User: The target is an ArsR family transcriptional regulator from the PVC group: MLKYDRNCCKREAEVFKALGHPTRLWIVQQLADGEHCVCEFVEAVGADFSTISKHLSVLKQAGVIEDDKRGKSVYYRLACPCVLAMLDCVSKR

The starting binder is this nanobody: QVQLVESGGGLVQAGGSLRLSCAASGFTYDVIIVWWYRQAPGKEREWVAAISMRRGYTWYADSVKGRFTISRDNAKNTVYLQMNSLKPEDTAVYYCNVYERLRGGRIQSYWGQGTQVTVSA

Folding the sequences together gives this model.
Amino acid sequence: MLKYDRNCCKREAEVFKALGHPTRLWIVQQLADGEHCVCEFVEAVGADFSTISKHLSVLKQAGVIEDDKRGKSVYYRLACPCVLAMLDCVSKR
Amino acid sequence: QVQLVESGGGLVQAGGSLRLSCAASGFTYDVIIVWWYRQAPGKEREWVAAISMRRGYTWYADSVKGRFTISRDNAKNTVYLQMNSLKPEDTAVYYCNVYERLRGGRIQSYWGQGTQVTVSA
């Protein structure tokens, strides 16, 4: 008999929700070579700072990325490169 | 033609060390990140360590942190996995997985054929 656990998979679902946006998926792929600052994403995407900062916050709250404050700048990096494996799998279908 | 050649596997006693190598060639675009994965009999393949090729930033799975060290030699387009303090639970086929960044920022990966590591009690 199937038993439903309402608390099952909440952490995993938050990760998938955070990845469920094309800009955030693109951001994650850029972090494959290491770290980047907000300004690099703003320039490349062509969106305003607050829009990019919100995307980064969503990814950070889900534990997908981490920040690293260095003086005046904030750099972001992948918390775990495992998200890249997931994207690779979906891309190869 | 993309080619990945793993080497360095073998049999070692618990507490011992091995160094794996992954030599990559034939890529059209930049290789950006290289992973080591492993798969033990009856288990799912799991990631072990990764290194970004340009900046040398590293990631480790919790199960190997402090025991394994990933490094790169960009001149040889080769990545190494130094495995110290080996345990029987490290027994697996170890695979190199290389990521290439395509035009537009999308990534694509390639797998090696694997090298066997066996750690006896």
């Amino acid at each position: 008999m199937l038993k439903y656990d309402r608390n099952c998979c909440k952490r995993e679902a938050e990760v998938f929700k955070a990845l469920g946006h094309p800009t955030r998926l693109w951001i994650v792929q850029q972090l494959a070579d290491g770290e980047h600052c907000v300004c690099e994403f703003v320039e490349a995407v062509g969106a305003d700072f607050s829009t990019i900062s919100k995307h980064l916050s969503v990814l950070k709250q889900a534990g997908v990325i981490e920040d690293d404050k260095r003086g005046k700048s904030v750099y972001y990096r992948l918390a775990c490169p495992c998200v890249l494996a997931m994207l690779d799998c979906v891309s190869k279908r | 033609q993309v080619q990945l050649v793993e080497s360095g596997g073998g049999l070692v006693q618990a507490g011992g060390s091995l160094r794996l190598s992954c030599a990559a060639s034939g890529f059209t675009y930049d290789v950006i990140i290289v992973w080591w994965y492993r798969q033990a009999p009856g288990k799912e393949r799991e990631w072990v360590a990764a290194i970004s090729m340009r900046r040398g930033y590293t990631w480790y799975a919790d199960s190997v942190k402090g025991r394994f060290t990933i490094s790169r030699d960009n001149a040889k387009n080769t990545v190494y996995l130094q495995m110290n303090s080996l345990k029987p639970e490290d027994t697996a086929v170890y695979y190199c997985n290389v990521y290439e960044r395509l035009r537009g920022g999308r990534i694509q990966s390639y797998w090696g054929q694997g090298t066997q590591v066996t750690v006896s009690a």

Where is the site?

Model: It centres on two largely helical target stretches, Trp26 to Glu35 and Arg77 to Lys92. All structures and binding effects here are computed, not measured. Each trial is compared with the template, the best design so far.

User: What does G105H do to the binder?

Model: Gly105's backbone hydrogen-bonds to target Gln30. Predicted affinity is about the same, so the template stays. Histidine meets target Trp26, but losing backbone bonds to target Gln29 and Gln30 may offset that.

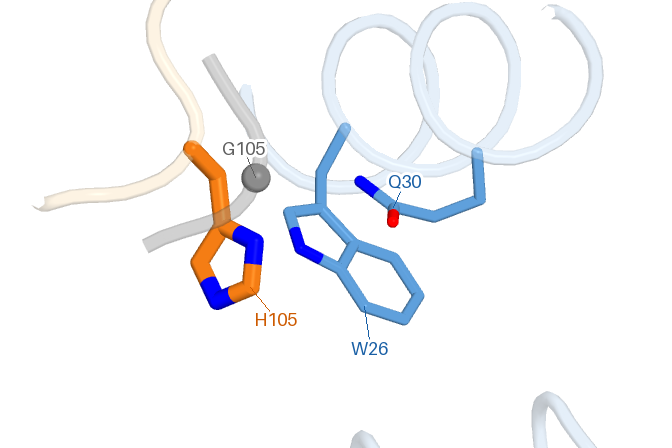
G105H near Trp26 and Gln30, with the old side chain gray, the new orange and target residues blue. Dashes in these pictures mark polar contacts in a single prediction; some don't hold up in repeat predictions, and the text doesn't count them.

User: And I33G with S109K?

Model: Ile33 touches target Leu84, while Ser109 hydrogen-bonds to target Asp88 and Lys92. Predicted affinity is lower. No reliable structure emerges to show which replacement is responsible.

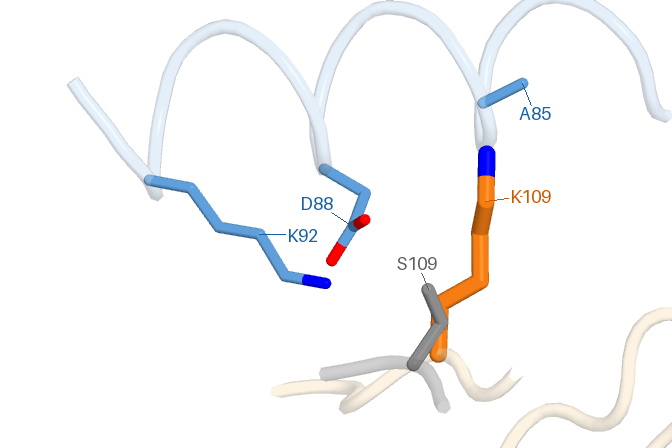
S109K beside target Asp88 and Lys92.

User: What about Y99F?

Model: Tyr99 rests against target Leu84 and Asp88. Predicted affinity holds steady. Phenylalanine keeps both contacts, suggesting the hydroxyl adds little here.

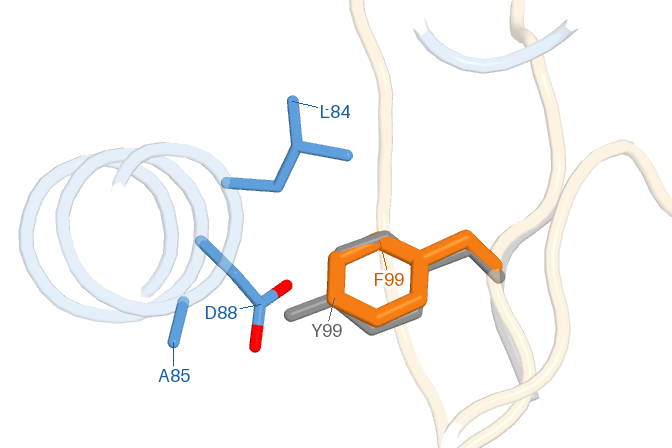
Y99F with target Leu84, Ala85 and Asp88.

User: Does I33L matter?

Model: Ile33 lies against target Leu84. The replacement leaves predicted affinity similar. Leucine only grazes target Ala32 and Leu84, so a close fit here may be dispensable.

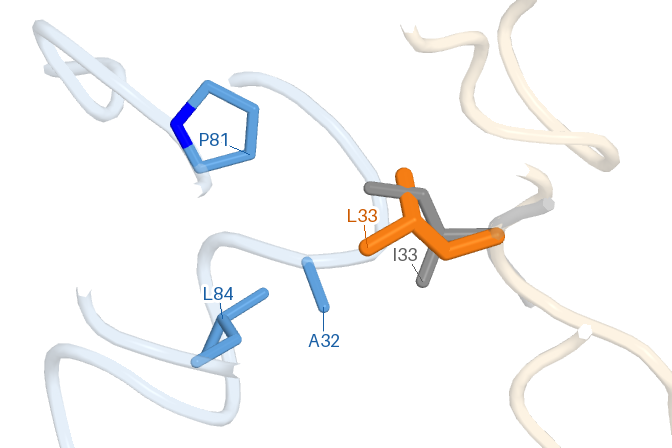
I33L among target Ala32, Pro81 and Leu84.

User: How do S52Y and G105S fare?

Model: Ser52 touches target Asp33, and Gly105 bonds to target Gln30. The pair lowers predicted affinity. Tyrosine might crowd the site, but without a dependable model that is conjecture.

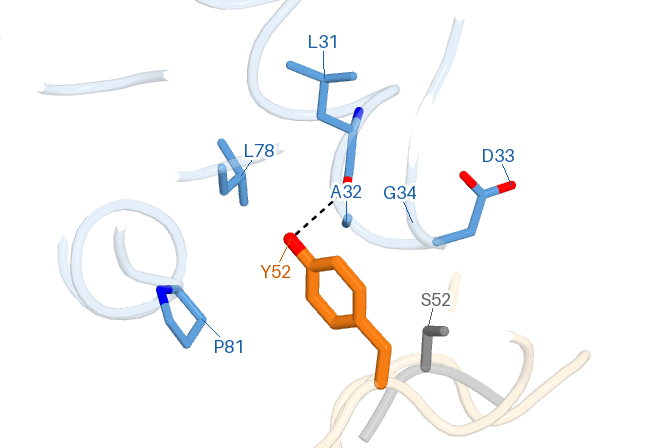
S52Y near target Ala32, Asp33 and Gly34.

User: What about I32V with R55K?

Model: Ile32 in CDR1 contacts target Ala32, while Arg55 in CDR2 skims the target's Asp33 to Glu35. Predicted affinity is higher, and this becomes the template. Valine keeps its contact, lysine hydrogen-bonds to Glu35's backbone, and binder Ser52 and Tyr57 gain hydrogen bonds. The loops may sit better, though neither replacement can be credited alone.

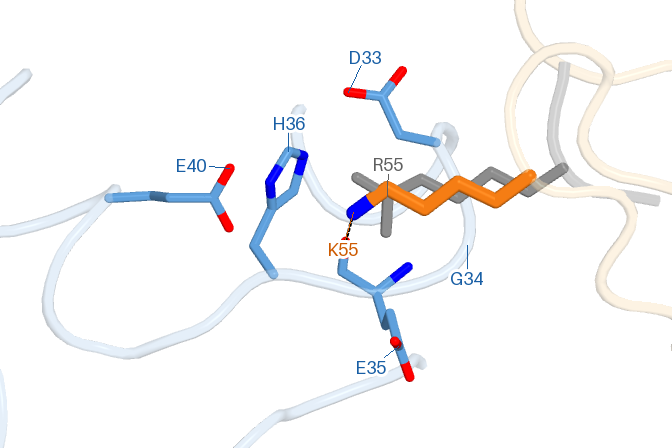
R55K beside target Asp33, Gly34 and Glu35.

User: And S52F with W59Y?

Model: Ser52 and Trp59 bond to the target backbone at Asp33 and Leu78, respectively. Predicted affinity comes out lower. Tyrosine keeps the Leu78 bond and adds one to target Arg77. Phenylalanine gains packing but loses the Asp33 bond, and binder Lys55 loses its bond too. Bulk at 52 may displace the loop, consistent with the S52Y trial.

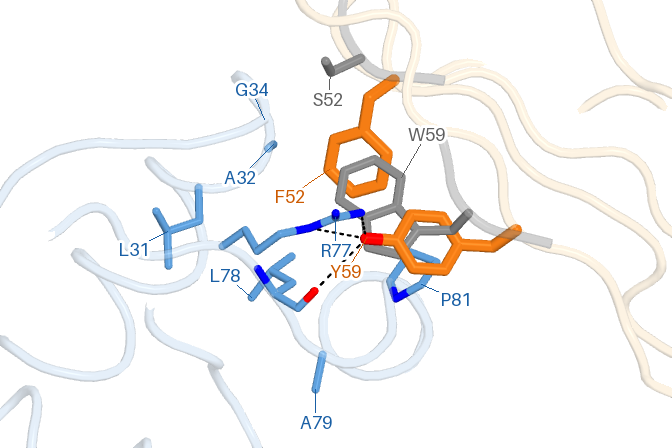
S52F and W59Y near target Ala32, Arg77, Leu78 and Pro81.

User: What happens with R101H and G105A?

Model: In CDR3, Arg101 forms a salt bridge with target Asp33 and hydrogen-bonds to target Gln29 and Gln30. Gly105 also bonds to Gln30. Predicted affinity is far lower, and the binder's placement is uncertain. Histidine, shorter and mostly neutral, probably cannot sustain arginine's network, though alanine may contribute.

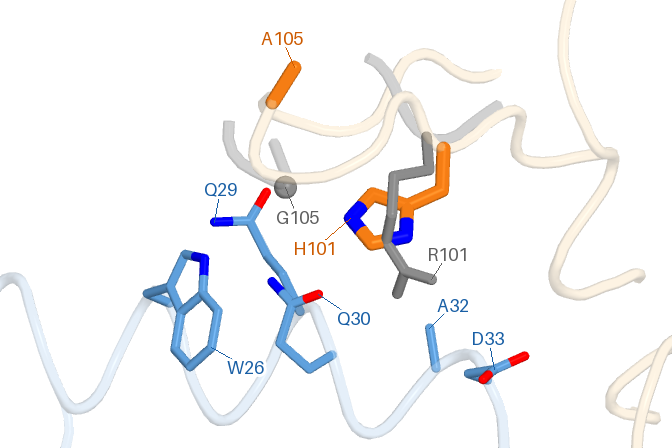
R101H and G105A near target Gln29, Gln30 and Asp33.

User: How about Q108T?

Model: Gln108 only brushes target Asp88 and Lys92. Predicted affinity is higher, so Thr108 joins the template. Threonine's equally faint contacts don't explain this. Binder Tyr99 gains a bond to target Leu84's backbone, suggesting an indirect effect.

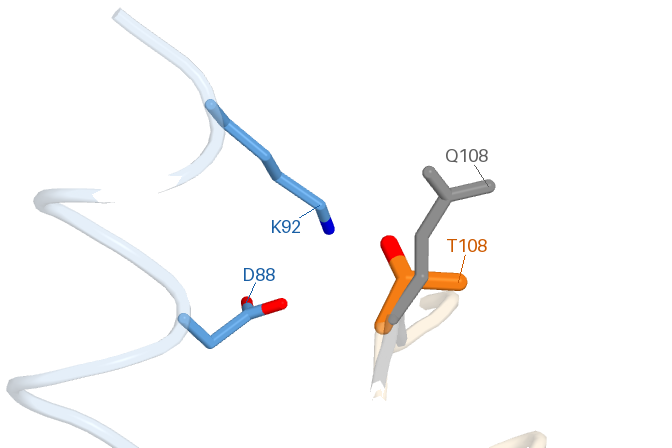
Q108T beside target Asp88 and Lys92.

User: And W35Y with I107L?

Model: Trp35 lies against target Pro81 and Cys82, and Ile107 against target Gln29 and Leu84. Together the replacements give higher predicted affinity, and both carry forward. Leucine preserves isoleucine's contacts, tyrosine hydrogen-bonds to Pro81's backbone, and binder Lys55 gains a backbone bond to target Asp33. These gains may outweigh the bonds binder Tyr99 loses.

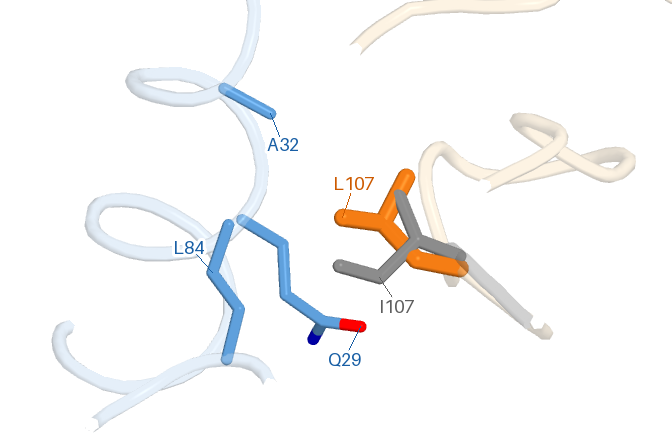
I107L among target Gln29, Ala32 and Leu84.

User: What do S52A and S109G do?

Model: Ser52 bonds to target Asp33's backbone, while Ser109 holds target Asp88 and Lys92 through both backbone and side chain. Predicted affinity is lower. Alanine still touches Asp33 and glycine keeps the backbone bonds, but both hydroxyls are gone and binder Lys55 loses contacts. Any of these losses could matter.

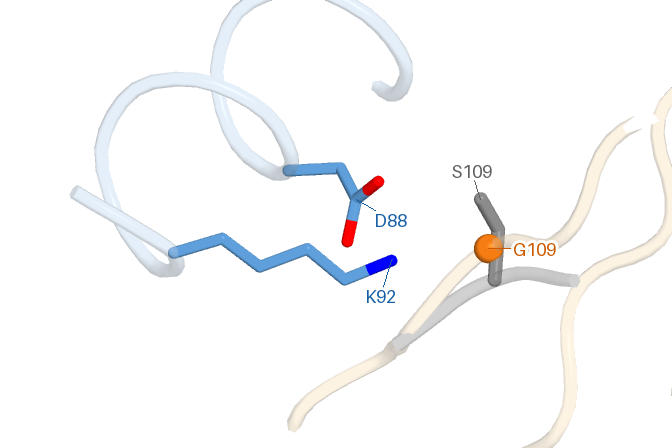
S109G beside target Asp88 and Lys92.

User: What about Y57F?

Model: Tyr57 touches target Gly34 and Arg77, hydrogen-bonding to the latter. Predicted affinity is essentially unchanged, and the template keeps tyrosine. Phenylalanine retains the packing and reaches target Glu35, so the ring seems more important than its hydroxyl.

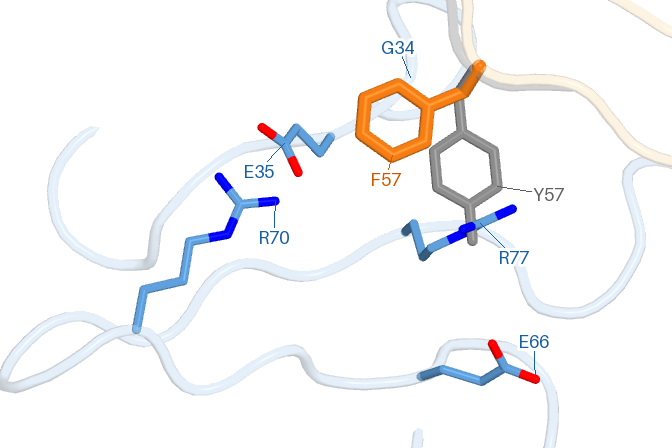
Y57F near target Gly34, Glu35 and Arg77.

User: And Y57W with S109P?

Model: Tyr57 engages target Gly34 and Arg77, and Ser109 bonds to target Asp88 and Lys92. This pair has much lower predicted affinity. Tryptophan merely rests on Arg77 and proline on Asp88, while binder Trp59 loses its bond to target Leu78. Proline lacks both a hydroxyl and a backbone NH, a plausible cause, but tryptophan's bulk may also count.

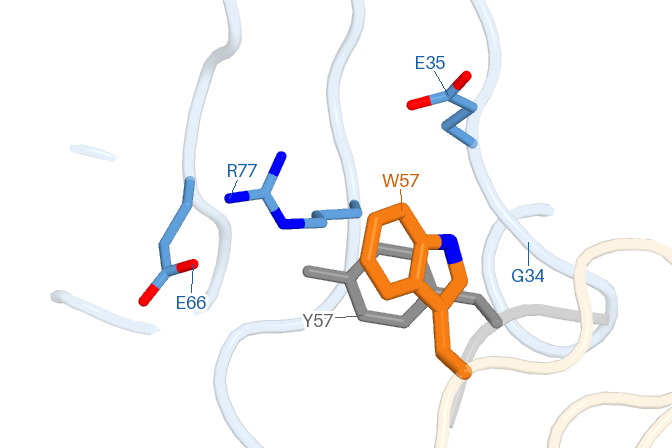
Y57W near target Gly34, Glu35 and Arg77.

User: How do I33F and R54K fare?

Model: Ile33 contacts target Ala32 and Leu84, and Arg54 touches target Asp33. Predicted affinity stays level, so neither is kept. Phenylalanine adds target Pro81 and lysine still meets Asp33. Preserving hydrophobicity and charge apparently suffices.

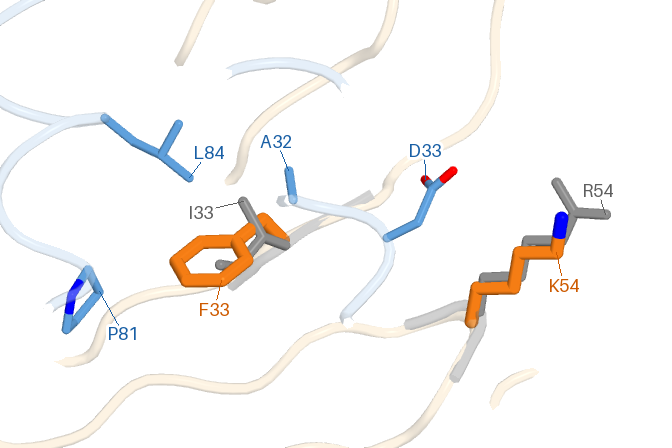
I33F and R54K with target Ala32, Asp33, Pro81 and Leu84.

User: What about V32E with R106L?

Model: Val32 sits against target Ala32, while Arg106 grazes target Gln29 and Ser91. Predicted affinity is sharply lower. Leucine makes little contact, glutamate lands near the negatively charged target Asp33, and binder Arg101 loses its salt bridge. Repulsion is the likely reason, although this trial doesn't isolate it.

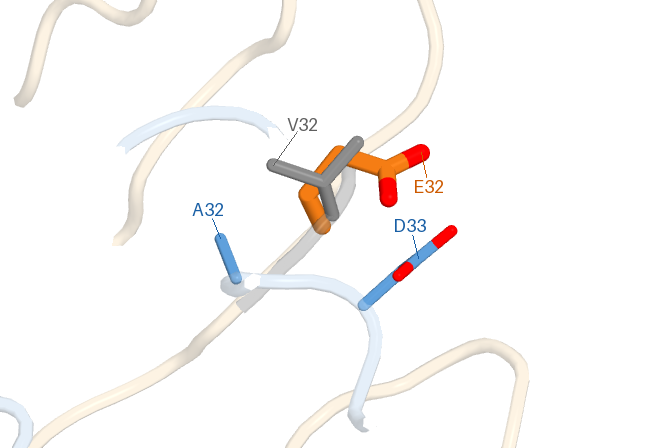
V32E beside target Ala32 and Asp33.

User: And Y99G?

Model: Tyr99 covers target Leu84 and Asp88. With glycine, predicted affinity is lower. It makes no lasting contact, and binder Ile33, Tyr35 and Lys55 also lose interactions. Since phenylalanine is tolerated, the ring probably supports the surrounding interface.

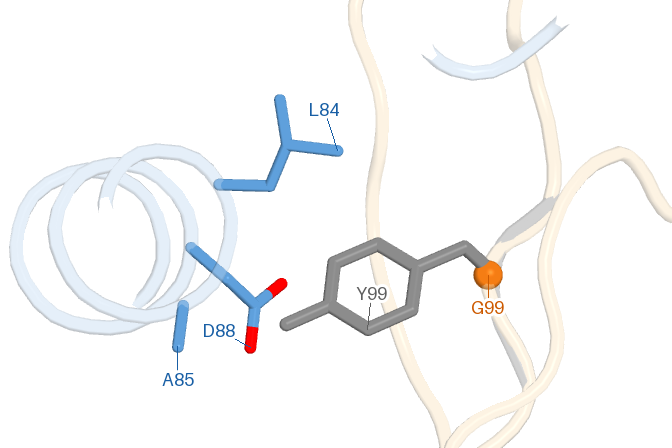
Y99G with target Leu84, Ala85 and Asp88.

User: What does S109G do alone?

Model: Ser109's hydroxyl and backbone bond to target Asp88 and Lys92. Predicted affinity is lower than the template's. Only the backbone bonds survive, and binder Lys55 again loses target Asp33 and Gly34. The hydroxyl appears useful, and S109G could explain the earlier result with S52A.

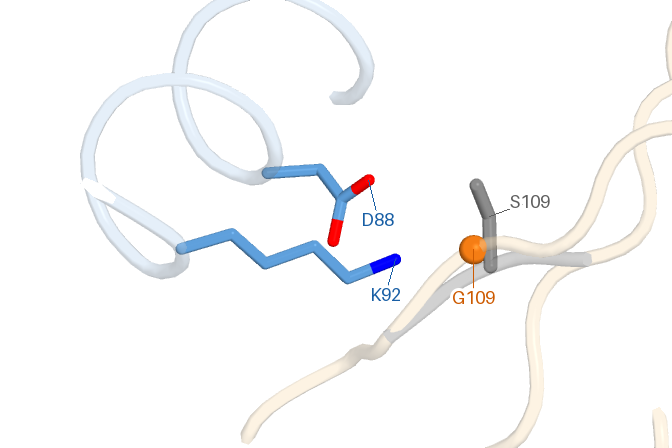
S109G near target Asp88 and Lys92.

User: And Y35M with S109G?

Model: Tyr35 touches target Pro81 and bonds to its backbone, while Ser109 holds target Asp88 and Lys92. Predicted affinity is higher, making this the template. Glycine again keeps only backbone bonds. Methionine nestles against target Pro81 and Leu84, and binder Ile33 and Trp47 gain packing along the target's Cys80 to Cys82. Because S109G alone is unfavorable, the gain points to methionine, whose flexible chain may fit this hydrophobic patch better.

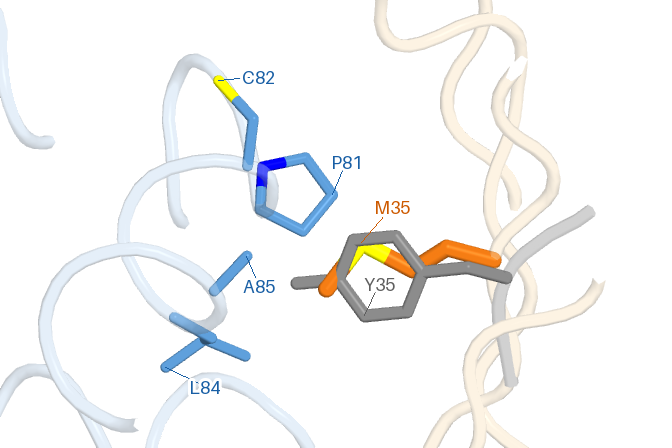
Y35M among target Pro81, Cys82, Leu84 and Ala85.

User: Which design is best overall?

Model: Relative to the start, it carries I32V, W35M, R55K, I107L, Q108T and S109G, with far higher predicted affinity and a confidently modelled interface: QVQLVESGGGLVQAGGSLRLSCAASGFTYDVVIVMWYRQAPGKEREWVAAISMRKGYTWYADSVKGRFTISRDNAKNTVYLQMNSLKPEDTAVYYCNVYERLRGGRLTGYWGQGTQVTVSA

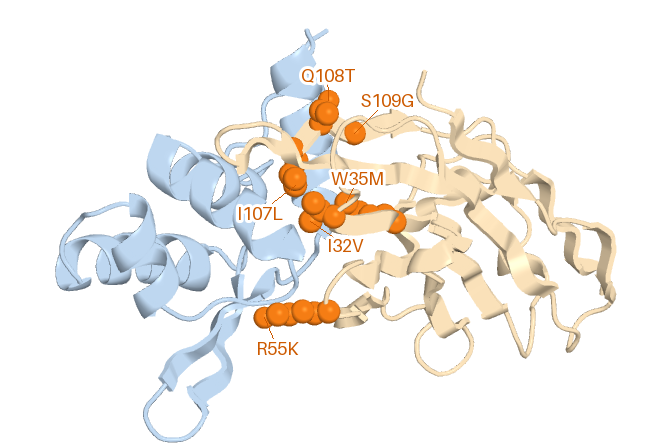
The final complex, with the target pale blue, the binder pale orange and changed side chains as orange spheres.

User: What does this target want from a binder?

Model: The predictions favor hydrophobic cover around target Pro81 and Leu84, supplied by binder Met35, Trp47, Trp59, nonpolar side chains at 33 and 107, and an aromatic ring at 99. Along the target's Gln29 to Glu35, they favor binder Arg101's salt bridge and hydrogen bonds, a small residue at 52, tyrosine or phenylalanine at 57, and Val32 paired with Lys55. Near target Asp88 and Lys92, they favor binder Thr108 and hydrogen bonding from 109, where serine beats glycine but is untested alongside Met35.

They disfavor stripping away the ring at binder position 99. On the weaker evidence of paired replacements, they also argue against negative charge at 32, glycine at 33, bulky rings at 52, losing Arg101, and proline or lysine at 109.